Scientist: The target is an NTF2-related export protein from Euthyneura.

Target sequence: MLAEDIKAKSFQATIAAGEFSKLYFETFDKRRQAIIKMYQEKATLVWNGHYVSGADEIMKFFDKLPQSEYTVEGMDTQPILADTVSKGINSIIVTVFGKVKFKESEKKVPESKVFAQTFILSAHDNKWKIDSDNMRFMD

Starting minibinder sequence: MITIFIPEGYEEESKEFRIRIFRFFVDGYKQNYLTLDNLRELKEMAEEDPDYRQFLPEIEELLAEA

All structures and binding effects discussed here are predicted by computation rather than measured. What does I21V do in the binder's first helix?

Colleague: It is predicted to be tolerated, with no real change. Binder I21 rests against target I15 and E19, while the shorter valine reaches only I15, so the extra reach seems dispensable. The starting design remains the parent sequence, the best so far and the basis for the next mutant.

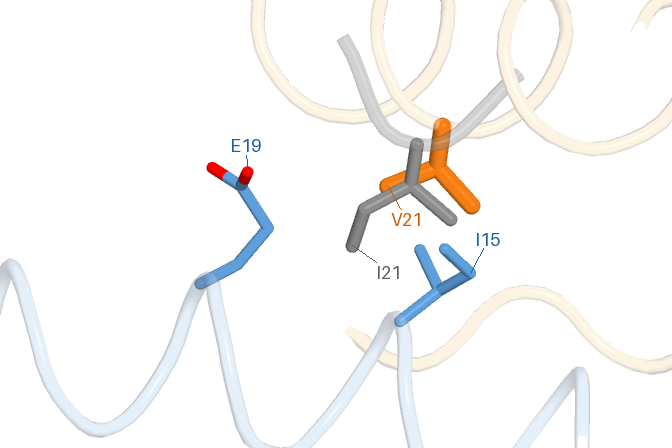
I21V beside target I15 and E19, with the old side chain gray, the new one orange and target residues blue. Here and below, any dashes link polar atoms that lie close in one sampled model; a bond that most other predictions lack is treated as absent in the text.

Scientist: What about T35R, in the loop after that helix?

Colleague: Predicted affinity is far lower. Binder T35 sits against target E4, and although arginine might seem a natural partner for glutamate, the mutant has no reliable placement on the target. The site may need a compact side chain. T35 stays.

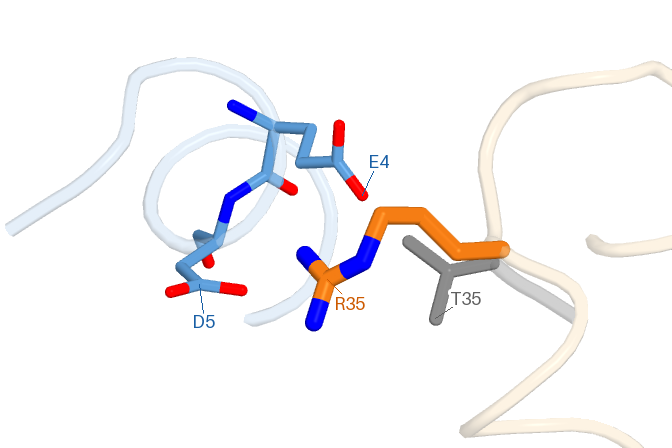
T35R laid onto the earlier design's pose, with target E4 and D5.

Scientist: And F24Q, in the first helix?

Colleague: That is expected to help. Binder F24 leans on target I15; glutamine preserves that contact and adds a hydrogen bond to target E19. An amide on a short hydrocarbon stem probably suits this border between nonpolar and charged surface better than a phenyl ring. F24Q joins the parent sequence.

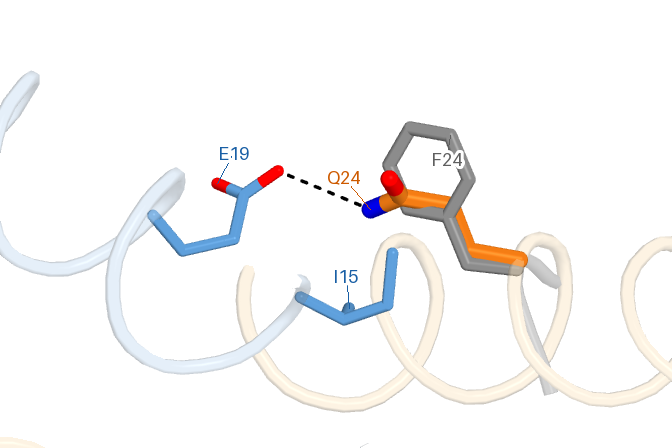
F24Q with target I15 and E19.

Scientist: How does the loop mutation N32E fare?

Colleague: It is predicted to be harmless, but no improvement. Binder residue 32 hydrogen-bonds to target K7 through its backbone, which glutamate does too. Elsewhere, binder I6 loses contact with target K127 at no apparent cost. The parent sequence keeps N32.

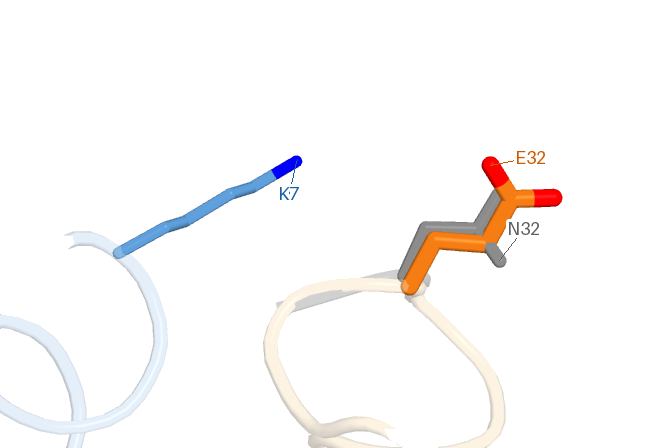
N32E next to target K7.

Scientist: What happens with Y10L, in the loop before the first helix?

Colleague: It is computed to be unfavorable. Binder Y10 lies against target L23 and M38 and hydrogen-bonds to T27. Leucine keeps M38 and picks up K37, but loses the others. Binder I6 also loses its backbone hydrogen bond with target N126. These losses may outweigh a new salt bridge from binder E8 to target K129 and a contact between binder F17 and target F20. Y10L is not kept.

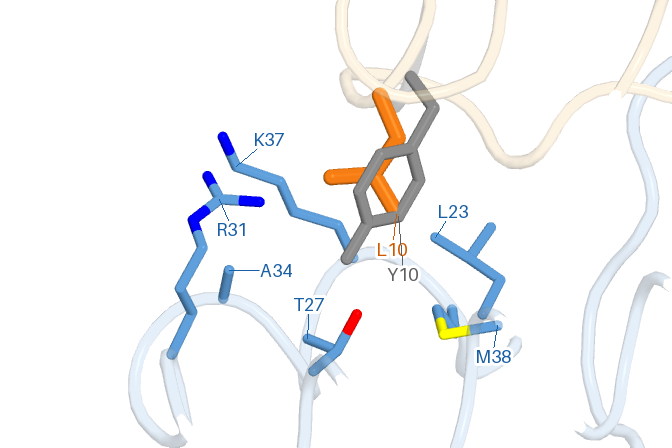
Y10L among target L23, T27, R31, A34, K37 and M38.

Scientist: And N38V, in the second helix?

Colleague: It is predicted to be severely damaging. Binder N38 only grazes target A8, yet with valine there is no dependable bound arrangement. The contacts don't explain so large an effect, though valine might disturb the binder's own fold. N38 stays.

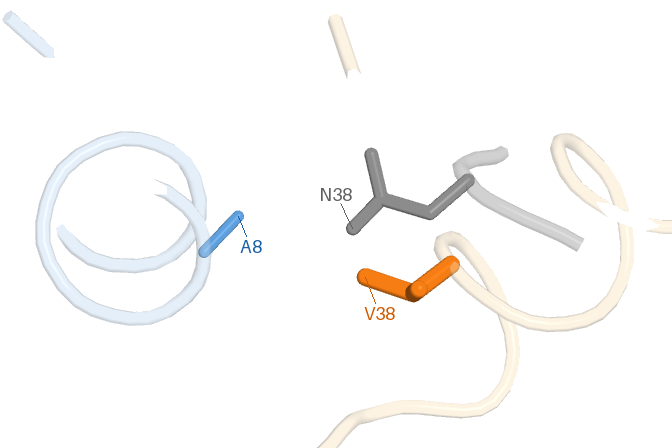
N38V near target A8.

Scientist: What does M1Q do at the binder's N-terminus?

Colleague: Predicted affinity is about the same. Methionine and glutamine both just brush target Q12, so little is exchanged. Binder F17 gains a contact with target L23 without evident benefit, and the parent sequence is unchanged.

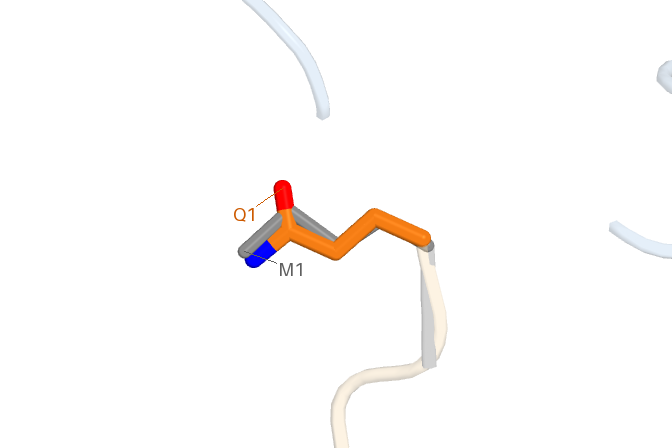
M1Q, with no target residue close enough to draw.

Scientist: How about L34Q, in the loop between the helices?

Colleague: That is expected to hurt. Binder L34 nestles against target A8 and F11. Glutamine retains F11 but trades A8 for Q12, where it forms a hydrogen bond. Meanwhile, binder I2 and I6 lose their contacts with target Q12 and K127, respectively. The polar bond apparently cannot replace leucine's fit on this nonpolar patch, so L34 is retained.

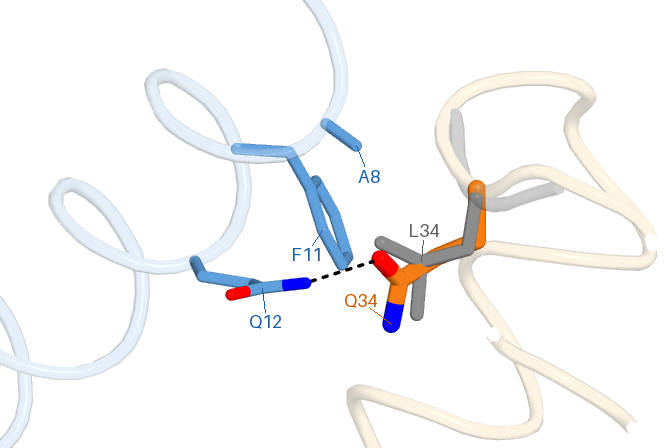
L34Q with target A8, F11 and Q12.

Scientist: What about two loop mutations together, I2V+Y33Q?

Colleague: The pair is predicted to be very harmful. In the parent sequence, binder I2 touches target Q12 and binder Y33 lies against target F11. The mutant cannot be positioned with confidence. Reduced nonpolar surface is a plausible cause, but neither mutation can be singled out, and neither is carried forward.

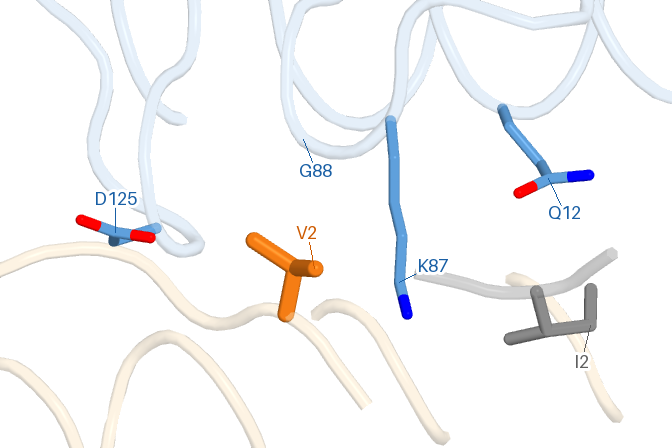
I2V from the double mutant, laid onto the earlier design's pose, with target Q12, K87, G88 and D125.

Scientist: And R20H, in the first helix?

Colleague: Predicted affinity is much lower. Binder R20 forms a salt bridge with target E19, whereas the histidine mutant has no trustworthy binding geometry. Histidine is shorter and mostly uncharged at neutral pH, so it probably cannot sustain that pairing. R20 stays.

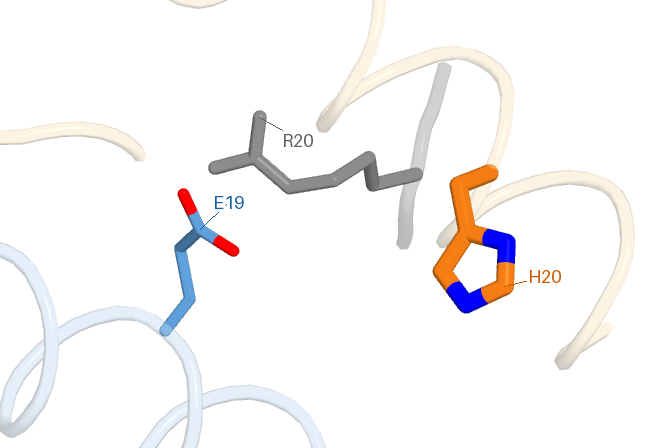
R20H beside target E19.

Scientist: Returning to binder position 10, what does Y10T do?

Colleague: It is predicted to be advantageous. Threonine gives up tyrosine's contacts with target L23, T27 and M38 and makes no lasting ones itself. Binder F17 now meets target L23, while binder I6 and E11 lose their interactions with target K127. These changes don't readily explain the gain. Since leucine is unfavorable here, a small polar residue may simply suit the loop. Y10T enters the parent sequence alongside F24Q.

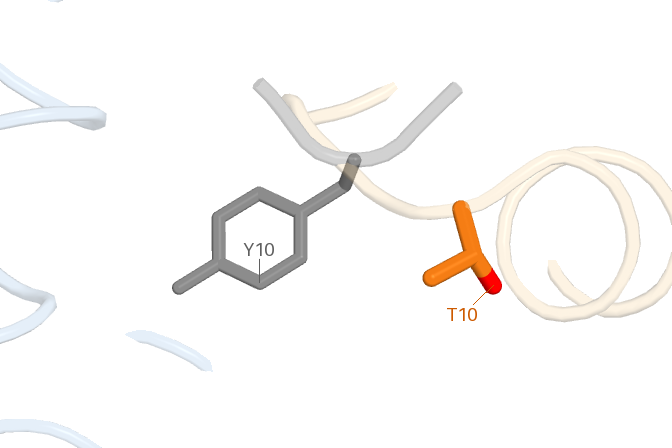
Y10T, with the old binder laid onto the new pose and no target residue close enough to draw.

Scientist: How does F5V+F25S compare?

Colleague: It is computed to be unfavorable. Binder F5, in the N-terminal loop, fits against target A123, N126 and W128, and binder F25, in the first helix, covers target F11, Q12 and I15. In the mutant the binder shifts: valine sits by target F20, M38 and K129, and serine only skims F11 and I15. Binder I6 also loses its backbone hydrogen bonds with target N126 and W128. One or both rings probably hold the binder in register. Both phenylalanines stay.

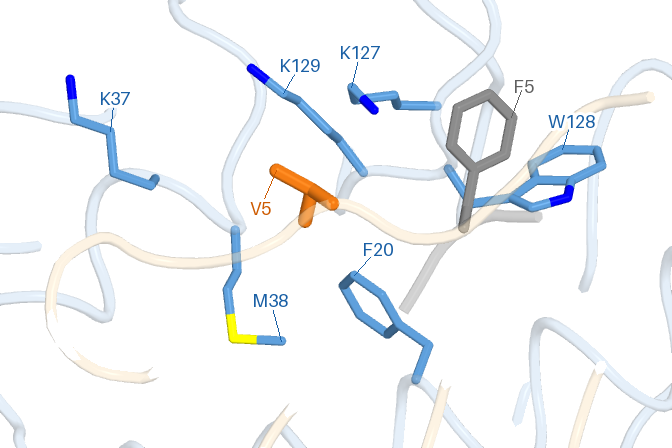
F5V from the double mutant, with the old binder laid onto the new pose, and target F20, K37, M38, K127, W128 and K129.

Scientist: What about M1S+E8A, both in the N-terminal loop?

Colleague: Together they are predicted to be helpful. Where methionine makes only glancing contact, binder S1 settles against target K87, pairs with it backbone to backbone, and hydrogen-bonds to the backbone of G88. Binder A8 gives up glutamate's salt bridge with target K127, but forms a main-chain hydrogen bond with W128 and touches K129. Binder E11 now pairs with target K127 and binder P7 reaches target F20, though binder F25 leaves target F11. Small side chains may let the backbones approach more closely, but the credit cannot be divided. Both mutations join the parent sequence.

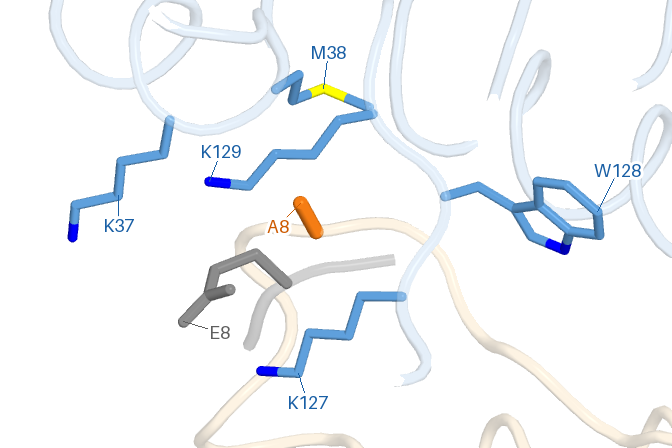
E8A from the double mutant, with target K37, M38, K127, W128 and K129.

Scientist: And if the binder then takes A8D?

Colleague: Predicted affinity is lower. Aspartate forms salt bridges with target K127 and K129, but alanine's backbone hydrogen bond with target W128 disappears, as does the bridge from binder E11 to target K127. This suggests that backbone pairing is worth more here than added charge pairing. The binder keeps A8.

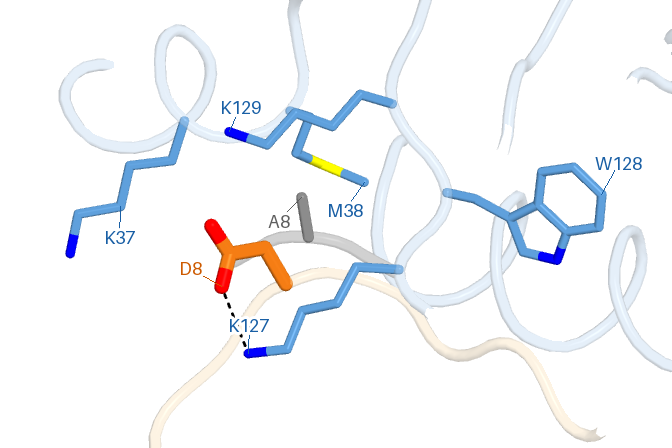
A8D with target K37, M38, K127, W128 and K129.

Scientist: What does N32Y do, between the helices?

Colleague: It is expected to hurt. The backbone hydrogen bond to target K7 persists, and binder F25 even regains target F11, so the contacts offer no explanation. The mutation is not adopted.

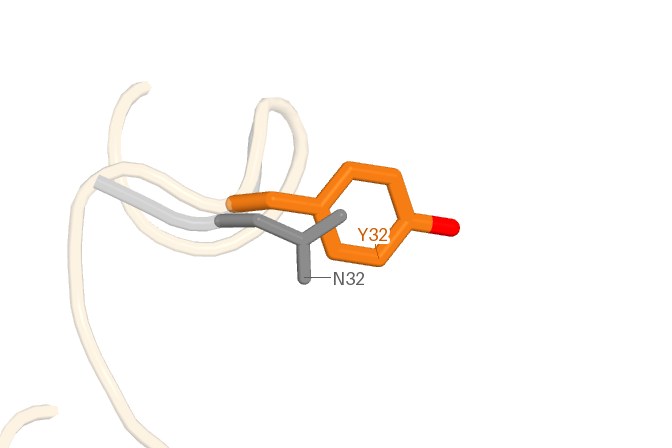
N32Y, with no target residue near enough to show.

Scientist: How about I2K, near the N-terminus?

Colleague: It is predicted to be highly damaging. Binder I2 rests on target Q12, whereas lysine leaves it and scarcely reaches target N126. Along the loop, binder F5 loses its backbone hydrogen bond to target W128, binder P7 moves from target L23 to W128, and binder E11 switches from target K127 to K37. Isoleucine's nonpolar bulk may seat this loop in a way that a flexible, charged chain cannot. I2 stays.

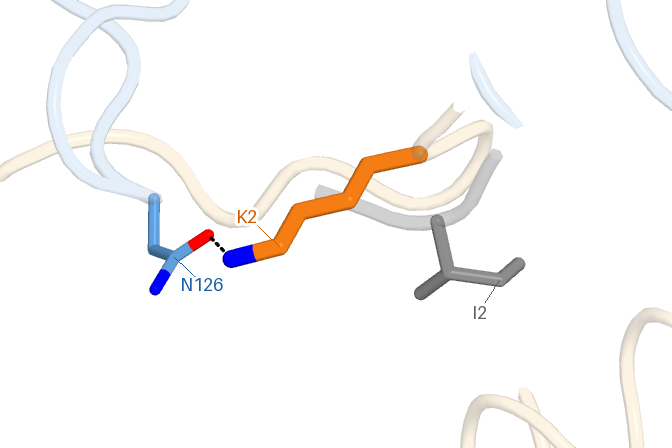
I2K near target N126, with the old binder laid onto the new pose.

Scientist: And N32Q?

Colleague: That is predicted to be harmful, although glutamine is only one methylene longer. As with tyrosine, the backbone bond to target K7 survives and binder F25 regains target F11. The contacts don't reveal why these two fare worse when glutamate is tolerated in an earlier parent sequence. N32 remains.

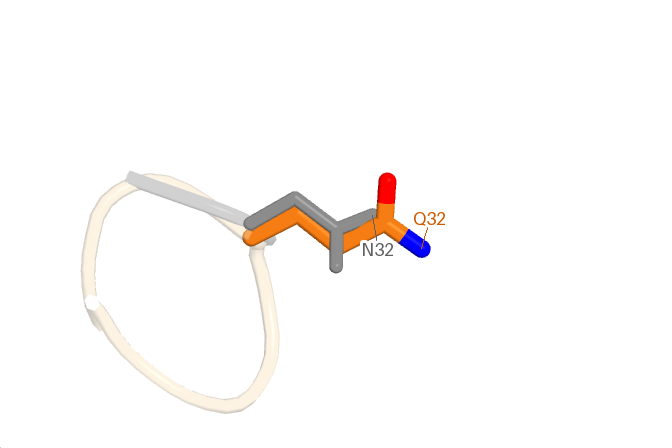
N32Q, with no target residue within drawing range.

Scientist: Which design is best overall?

Colleague: The one carrying M1S+E8A+Y10T+F24Q. Its predicted affinity is far higher than the starting design's, and its interface is modelled with confidence.

Final sequence: SITIFIPAGTEEESKEFRIRIFRQFVDGYKQNYLTLDNLRELKEMAEEDPDYRQFLPEIEELLAEA

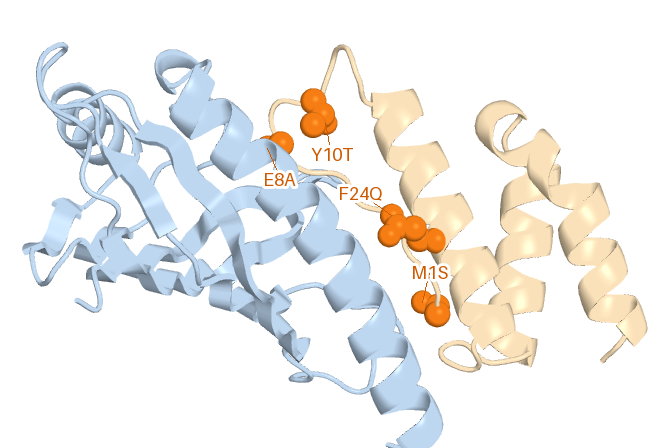
The whole final complex, with the target pale blue, the binder pale orange and side chains that differ from the start as orange spheres.

Scientist: So what does this target want from a binder?

Colleague: The predictions favor nonpolar side chains along the target helix bearing A8, F11, Q12 and I15, supplied by binder I2, I21, F25, Y33 and L34. Single mutations support I2 and L34, and position 21 accepts valine, while the evidence for F25 and Y33 comes only from double mutants. Beside this strip, target E19 is best met by a positive charge from binder R20 and a hydrogen-bonding amide from binder Q24.

They also favor an N-terminal loop that pairs its backbone with target K87 and W128, through binder S1, I6 and A8. That arrangement goes with small residues at binder positions 1 and 8, an aromatic ring at 5 and threonine at 10. Elsewhere in the binder, they favor keeping compact, polar N32, T35 and N38.

The changes to avoid, on these predictions, are lysine at binder position 2, leucine at 10, histidine at 20, tyrosine or glutamine at 32, glutamine at 34, arginine at 35 and valine at 38, along with removing the rings at 5 and 25 together. Aspartate at 8 shows that even new salt bridges can be a poor trade when backbone pairing is lost.